The binder covered a patch of the large ribosomal subunit protein eL30, from Candidatus Verstraetearchaeota, where loops and helices presented prolines, methionines and a tryptophan among polar side chains and a lysine. The starting design was a 77-residue minibinder that met this surface with two helices.

Target sequence: MDISKELKIAMSTGKVEIGFKTSLKAINNKKAKLIIVASNIPEKMKSKIEAKCNNVPIYIFPGTSWELGSVCGRPHMVSTVAIIDPGESSILKIKEG

Starting binder sequence: NPRELSEEEAREALGYLYESYRLINELEDLGADEKAFEIFNKVDEAKDGLIVDFDKFVRSMDEILEELRRAIAEAQQ

Here is the predicted structure of the unmutated complex.
């Protein structure tokens, strides 16, 4: 699976929260179906996600926060993304494989 | 009071934000990932208040840029 391609499809056809704060909000509200984190996310931030994610799977993006930010169309680092609605993407299948 | 930014205020805000992003990326490139993320969270919080109180945003960003310059100097040593 090309995670970057599927994330772009999810952003355009579904609903995705981009950023640590907004992703945590979606997790706390039980709206997240998949959480994606940058490979260099600090342990403290990752632990906050793990403490609140309940049974929502966490996928480690194979790139830095800068690279994840670029995929998300942001001019800055992005540590965390929450998939709420995959839209036409196959992104939720990553947890099966 | 939330209000629309003037063209000058919007340009100034973007200037602050992009400069901070540039320095944060430099800090991450130097291997100070935890500090880079810490400071990015401060920028994000300042940005959330931008249309509420522009003067506070400017003061916060000035302090953040000073913190970034110090952190980069430390990471280079």
């Amino acid at each position: 699976m090309d995670i970057s391609k599927e994330l772009k499809i999810a952003m355009s056809t579904g609903k995705v929260e981009i950023g640590f704060k907004t992703s945590l909000k979606a997790i706390n509200n039980k709206k997240a179906k998949l959480i994606i984190v940058a490979s260099n996310i600090p342990e403290k931030m990752k632990s906050k996600i793990e403490a609140k994610c309940n049974n929502v799977p966490i996928y480690i993006f194979p790139g830095t926060s800068w690279e994840l930010g670029s995929v998300c169309g942001r001019p800055h680092m992005v540590s965390t993304v929450a998939i709420i609605d995959p839209g036409e993407s196959s992104i939720l299948k990553i947890k099966e494989g | 009071n939330p209000r629309e930014l003037s063209e000058e205020e919007a340009r100034e805000a973007l200037g602050y934000l992009y400069e901070s992003y540039r320095l944060i990326n430099e800090l991450e490139d130097l291997g100070a990932d935890e500090k880079a993320f810490e400071i990015f969270n401060k920028v994000d919080e300042a940005k959330d208040g931008l249309i509420v109180d522009f003067d506070k945003f400017v003061r916060s960003m000035d302090e953040i840029l000073e913190e970034l310059r110090r952190a980069i100097a430390e990471a280079q040593q």

On the binder's first helix, Y18 rested on target P75, Y21 on target P75 and H76, I24 on target M77 and N25 on target W66, while E28 hydrogen-bonded to target N40 and S65. On the second, E34 met target P42, F40 lay against target H76 and M77, and D48 formed a salt bridge with target K21. Binder F37 sat among target N40, I41, P42, M45, S65, M77 and S79.

All structures were computed, and each outcome was inferred from a prediction model's assessment of the interface rather than measured.

## E28Q and N41R

The predicted effect of E28Q with N41R was negative relative to the starting design. Binder E28 had hydrogen-bonded to target N40 and S65, whereas binder N41 had only grazed target M45. The candidate could not be placed reliably, so its contacts offered no explanation.

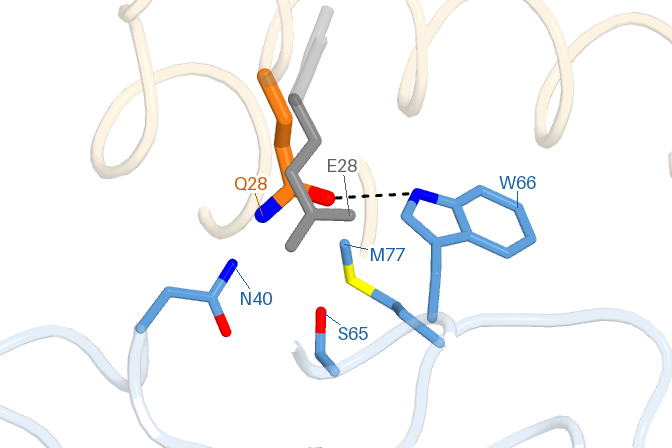
Binder edit E28Q beside target N40, S65, W66 and M77, with the old side chain in gray, the new in orange and target residues in blue. Dashes in these pictures mark polar contacts in a single prediction; the discussion ignores those that don't recur across predictions.

## N25R and D33I

With N25R and D33I, the modelled interaction got stronger, and this candidate became the running best. Binder R25 still lay on target W66, and binder E28 gained a hydrogen bond to that tryptophan. Binder position 33 stayed peripheral, and F37 lost contact with target I41. Arginine's long, cationic side chain may suit an aromatic ring, although neither edit was tested alone.

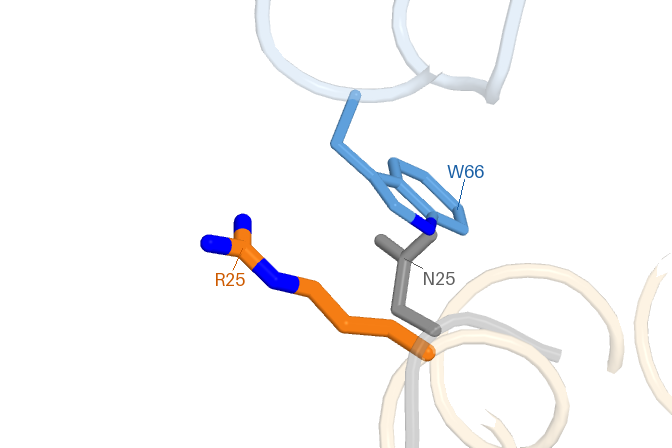
Binder edit N25R beside target W66.

## Y18W and F40Y

The candidate carrying Y18W and F40Y was inferior to the running best by the score. Binder W18 still covered target P75, and Y40 kept the packing against target H76 and M77 while adding a hydrogen bond to the histidine. These contacts did not explain the decline.

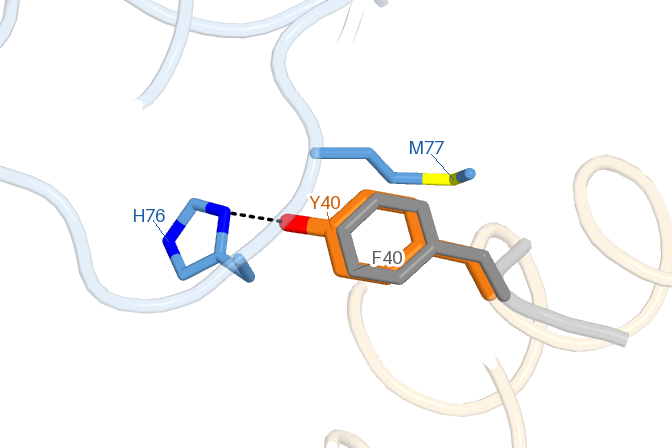
Binder edit F40Y with target H76 and M77.

## Y21L and D48P

Y21L and D48P made the design far less likely to bind, by the model. No dependable pose emerged. Leucine removed the ring that had rested on target P75 and H76, and proline removed the charge paired with target K21. Proline may also have disturbed the second helix, since it lacks a backbone amide hydrogen.

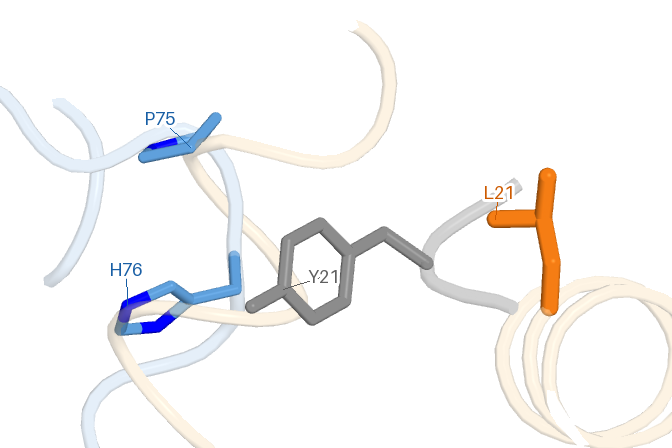
Binder edit Y21L, laid onto the earlier design's pose, with target P75 and H76.

## A36S and E45D

A36S together with E45D had a positive predicted effect, and both were carried forward. Binder E45 had lacked a steady partner, but the shorter D45 formed a salt bridge with target K21, joining binder D48. Binder position 36 still only brushed target M77. Elsewhere, the binder's F37 regained target I41 and its I24 lost target M77. A second carboxylate at the lysine was a plausible cause, though the serine may have contributed.

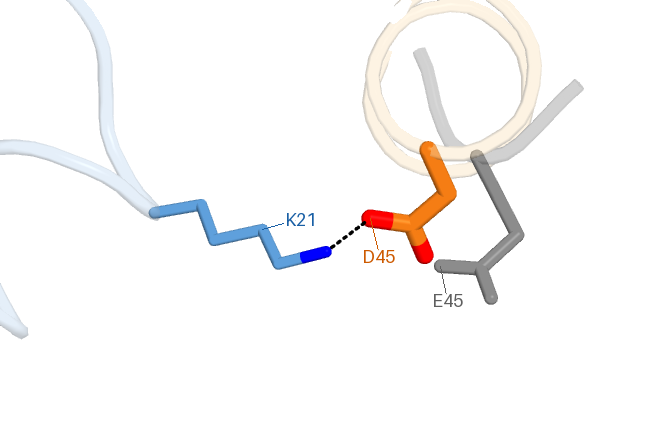
Binder edit E45D beside target K21.

## Y21A and D48N

After Y21A and D48N, the modelled interaction became much weaker. Binder A21 reached target H76 but no longer P75, and the neutral N48 lost the salt bridge to target K21. Binder I24 settled on target W66, while binder K47 hydrogen-bonded to target H76 and came near the like charge of target R74. Lost packing and poorer charge pairing could both have mattered.

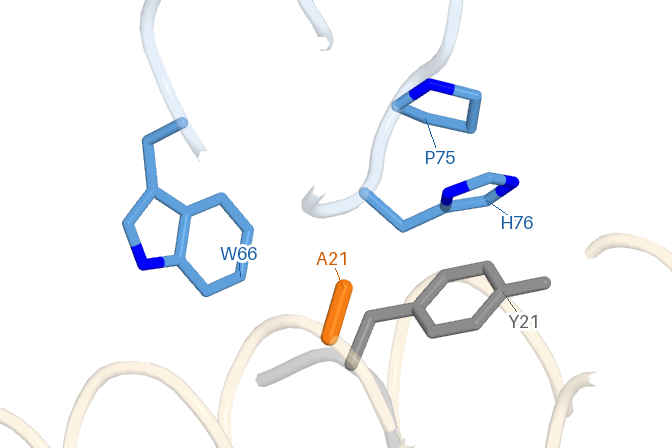
Binder edit Y21A with target W66, P75 and H76.

## Y18F and E28Y

Combining Y18F and E28Y gave a candidate superior by the score, which became the running best. Binder F18 stayed on target P75. Binder E28 had hydrogen-bonded to target N40 and W66; Y28 kept the bond to the asparagine and laid its ring against target W66 and M77. This pairing of polar contact and packing probably helped, although the edits were not separated.

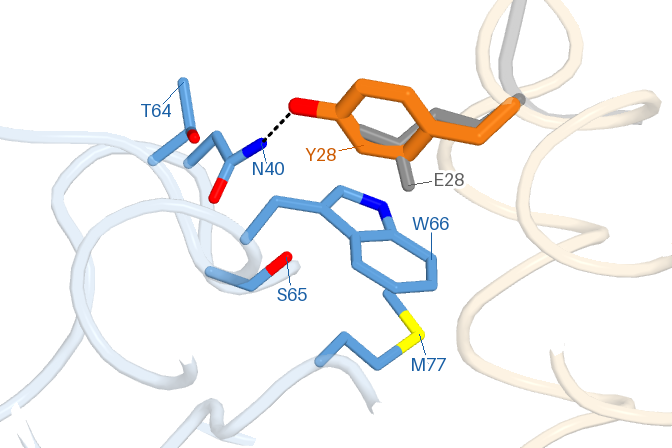
Binder edit E28Y among target N40, T64, S65, W66 and M77.

## F18L and I33H

F18L and I33H left the modelled interaction essentially unchanged, and the running best was retained. Binder L18 lost steady contact with target P75, and H33 lost the marginal approach to target N40. Neither contact therefore seemed essential.

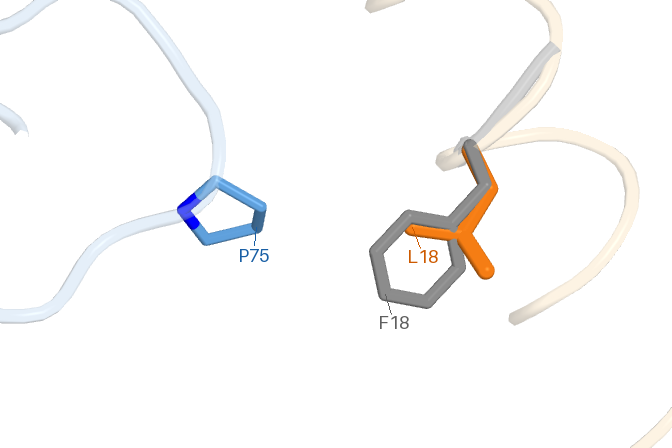
Binder edit F18L beside target P75.

## F37Y and D48Y

For F37Y with D48Y, the predicted effect was strongly negative. Binder Y37 kept the phenylalanine's neighbours and added hydrogen bonds to target N40 and S65, but Y48 scarcely reached target K21. The lost salt bridge, the cost of burying a hydroxyl, or both may have outweighed the new bonds.

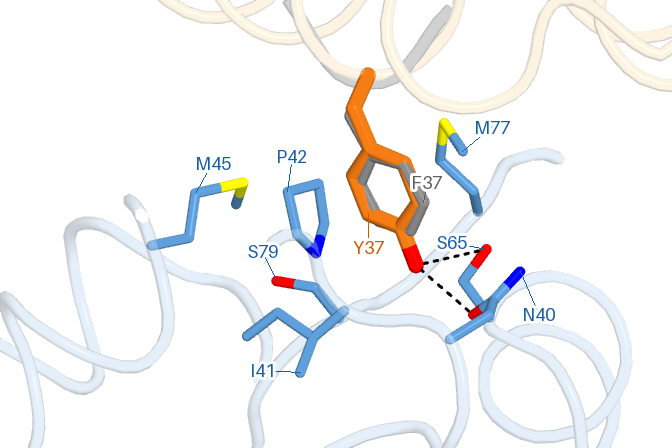
Binder edit F37Y among target N40, P42, M45, S65, M77 and S79.

## S36A and N41D

By the model, the candidate with S36A and N41D was much less likely to bind. Binder position 36 still skimmed target M77, position 41 traded a faint contact with target M45 for one with target K21, and F37 lost its packing against target N40. Such small shifts did not readily account for so large a drop.

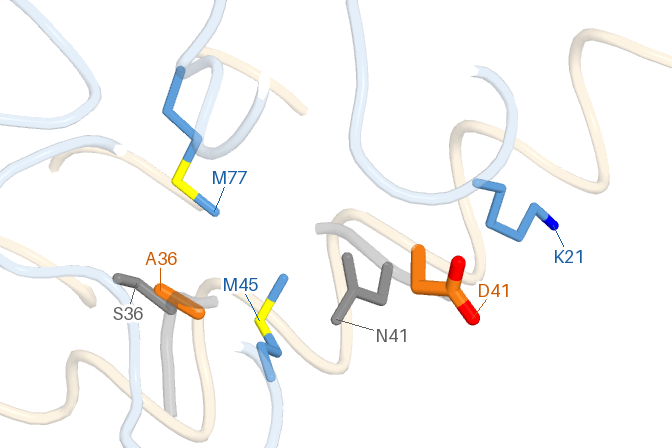
Binder edits N41D and S36A with target K21, M45 and M77.

## R25V and F37L

R25V and F37L produced a candidate far inferior by the score. Its placement on the target was uncertain. Binder R25 had covered target W66, and F37 had filled the pocket around target P42, M45 and M77, so the smaller replacements may have fitted those surfaces poorly.

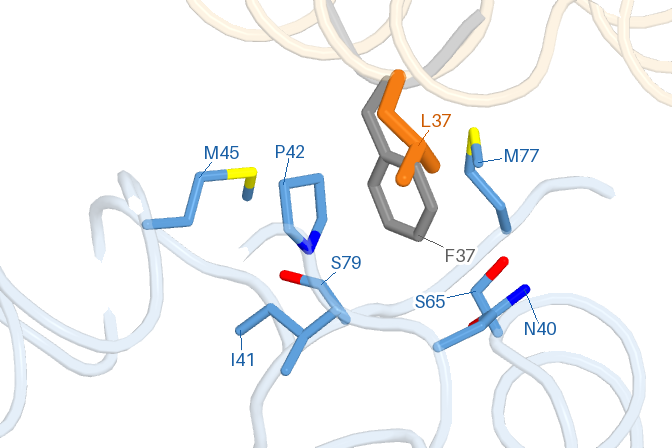
Binder edit F37L, laid onto the earlier design's pose, with target N40, P42, M45, S65, M77 and S79.

## R25Q and F40Y

The modelled interaction weakened greatly with R25Q and F40Y. Binder Q25 remained on target W66, and Y40 again added a hydrogen bond to target H76 while keeping its packing. The contacts gave no clear cause. Both candidates containing F40Y had fared worse, suggesting an unwelcome hydroxyl, but each carried another edit.

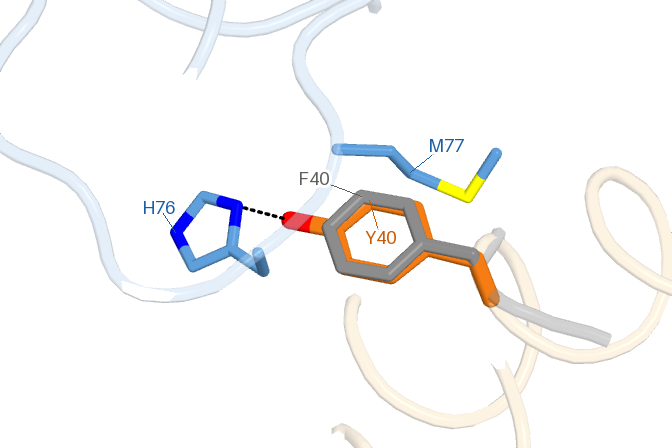
Binder edit F40Y beside target H76 and M77.

## F18E and Y28H

Introducing F18E and Y28H had a large negative predicted effect. Binder E18 made no steady contact with target P75, and H28 kept target N40 and W66 but lost M77. Because the proline contact had seemed dispensable with F18L, the smaller ring at binder position 28 or the new charge at 18 was a likelier cause.

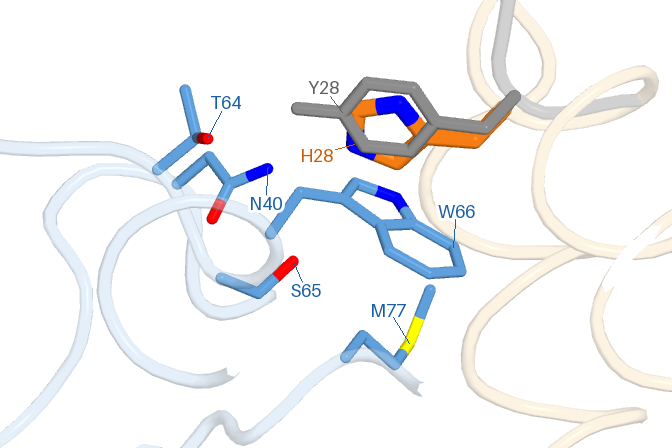
Binder edit Y28H among target N40, T64, S65, W66 and M77.

## Y28L and D48Q

With Y28L and D48Q, binding became far less likely, by the model. Binder L28 only grazed target N40, S65 and M77, giving up the tyrosine's hydrogen bond and packing. Binder Q48 stayed near target K21 but had no charge to pair with it. Either loss could have contributed, and renewed contact between binder I24 and target M77 evidently did not compensate.

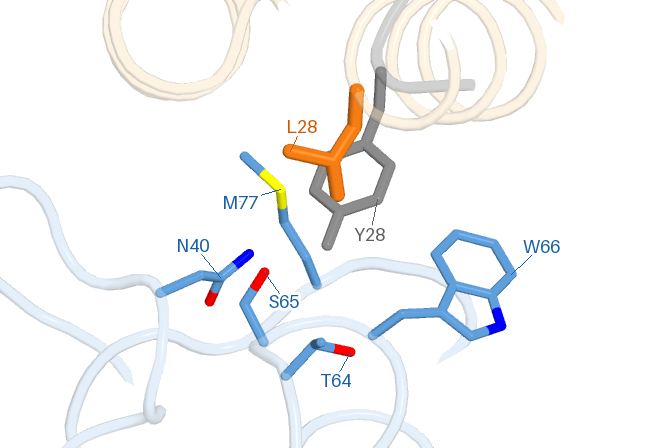
Binder edit Y28L with target N40, T64, S65, W66 and M77.

## I24M and D45Y

By the score, I24M with D45Y was markedly inferior to the running best. Binder position 24 shifted from target W66 to M77, Y45 gave up the salt bridge to target K21, and F37 lost target N40. The result was consistent with the lysine favoring two acidic partners, without isolating that effect.

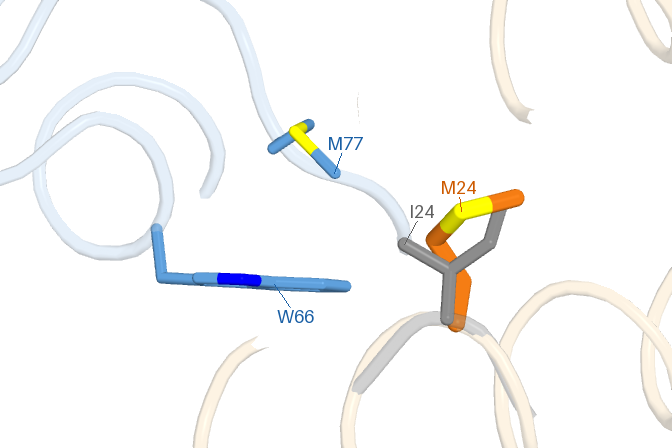
Binder edit I24M with target W66 and M77.

## F18I and F37W

F18I and F37W made the modelled interaction much weaker. Binder I18 still touched target P75, while W37 retained most of the pocket contacts but lost target N40. The larger indole may have fitted awkwardly in a space suited to a phenyl ring.

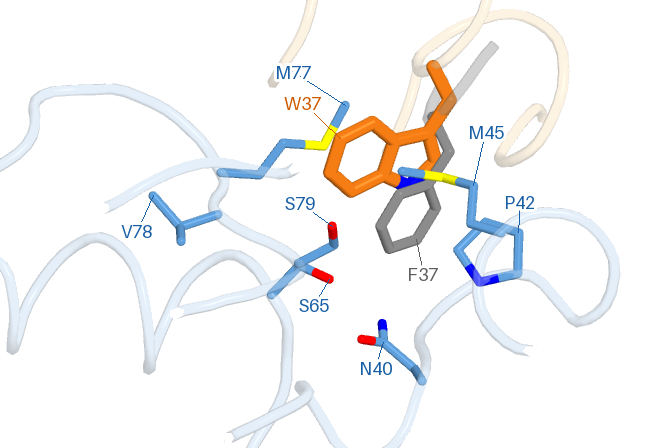
Binder edit F37W among target N40, P42, M45, S65, M77, V78 and S79.

## I24M and Y28W

The predicted effect of pairing I24M with Y28W was sharply negative. Binder M24 kept only a faint contact with target W66. Binder W28 lay against target N40, T64, W66 and M77 but lacked the hydrogen bond to the asparagine. Broader packing apparently could not make up for what the two edits removed.

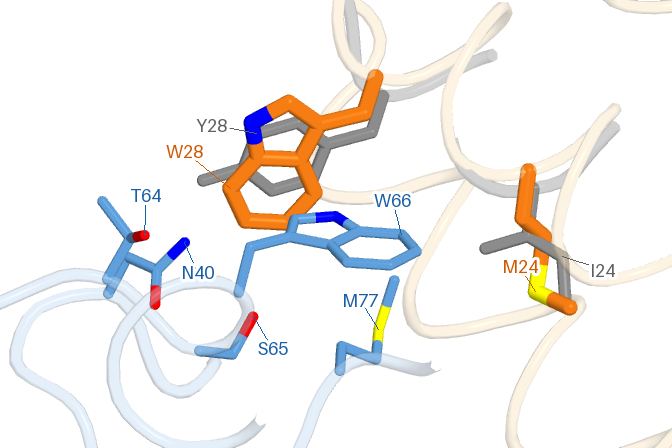
Binder edits Y28W and I24M with target N40, T64, S65, W66 and M77.

## Y21V and Y28I

A candidate bearing Y21V and Y28I was, by the model, far less likely to bind. It had no trustworthy pose. The edits removed rings that had covered target P75, H76, W66 and M77, and the shorter, beta-branched replacements may also have suited the first helix poorly.

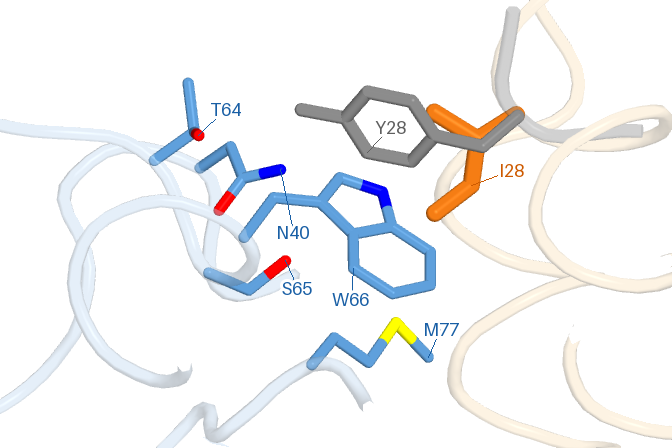
Binder edit Y28I among target N40, T64, S65, W66 and M77.

## The resulting design and the target's preferences

The best design overall carried N25R, D33I, A36S, E45D, Y18F and E28Y. It was far superior to the start by the score, and its interface was predicted with confidence.

Final binder sequence: NPRELSEEEAREALGYLFESYRLIRELYDLGAIEKSFEIFNKVDDAKDGLIVDFDKFVRSMDEILEELRRAIAEAQQ

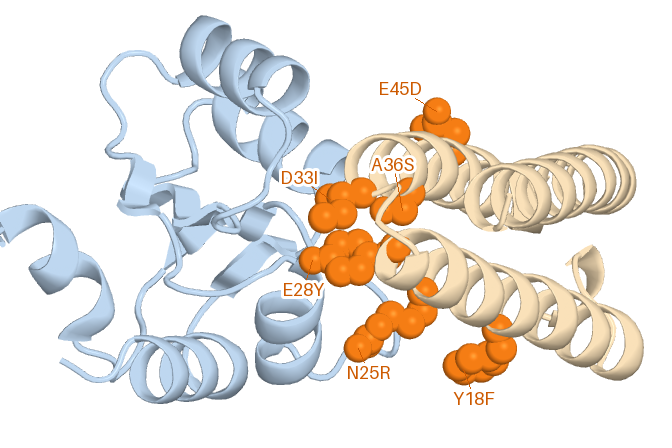
The whole final complex, with the target in pale blue, the binder in pale orange and side chains that differ from the start as orange spheres.

Because edits came in pairs, preferences at single positions remained inferences. The predictions favored an aromatic core on the binder: F37 in the pocket formed by target N40, P42, M45, S65, M77 and S79, F40 against target H76 and M77, and Y21 over target P75 and H76. At binder position 28 they favored tyrosine, which both hydrogen-bonded to target N40 and covered target W66 and M77. Binder I24 and the long, cationic R25 added packing on target W66, and aspartates at binder positions 45 and 48 paired with target K21. Binder positions 18 and 33 appeared more tolerant, accepting leucine and histidine together.

The predictions disfavored candidates that resized the binder's F37, added a hydroxyl to its F37 or F40, put aliphatic residues at its position 21, replaced its Y28, or removed either aspartate facing the target lysine. Extra hydrogen bonds did not by themselves signal improvement; the favored interface combined well-fitted rings with complementary charge.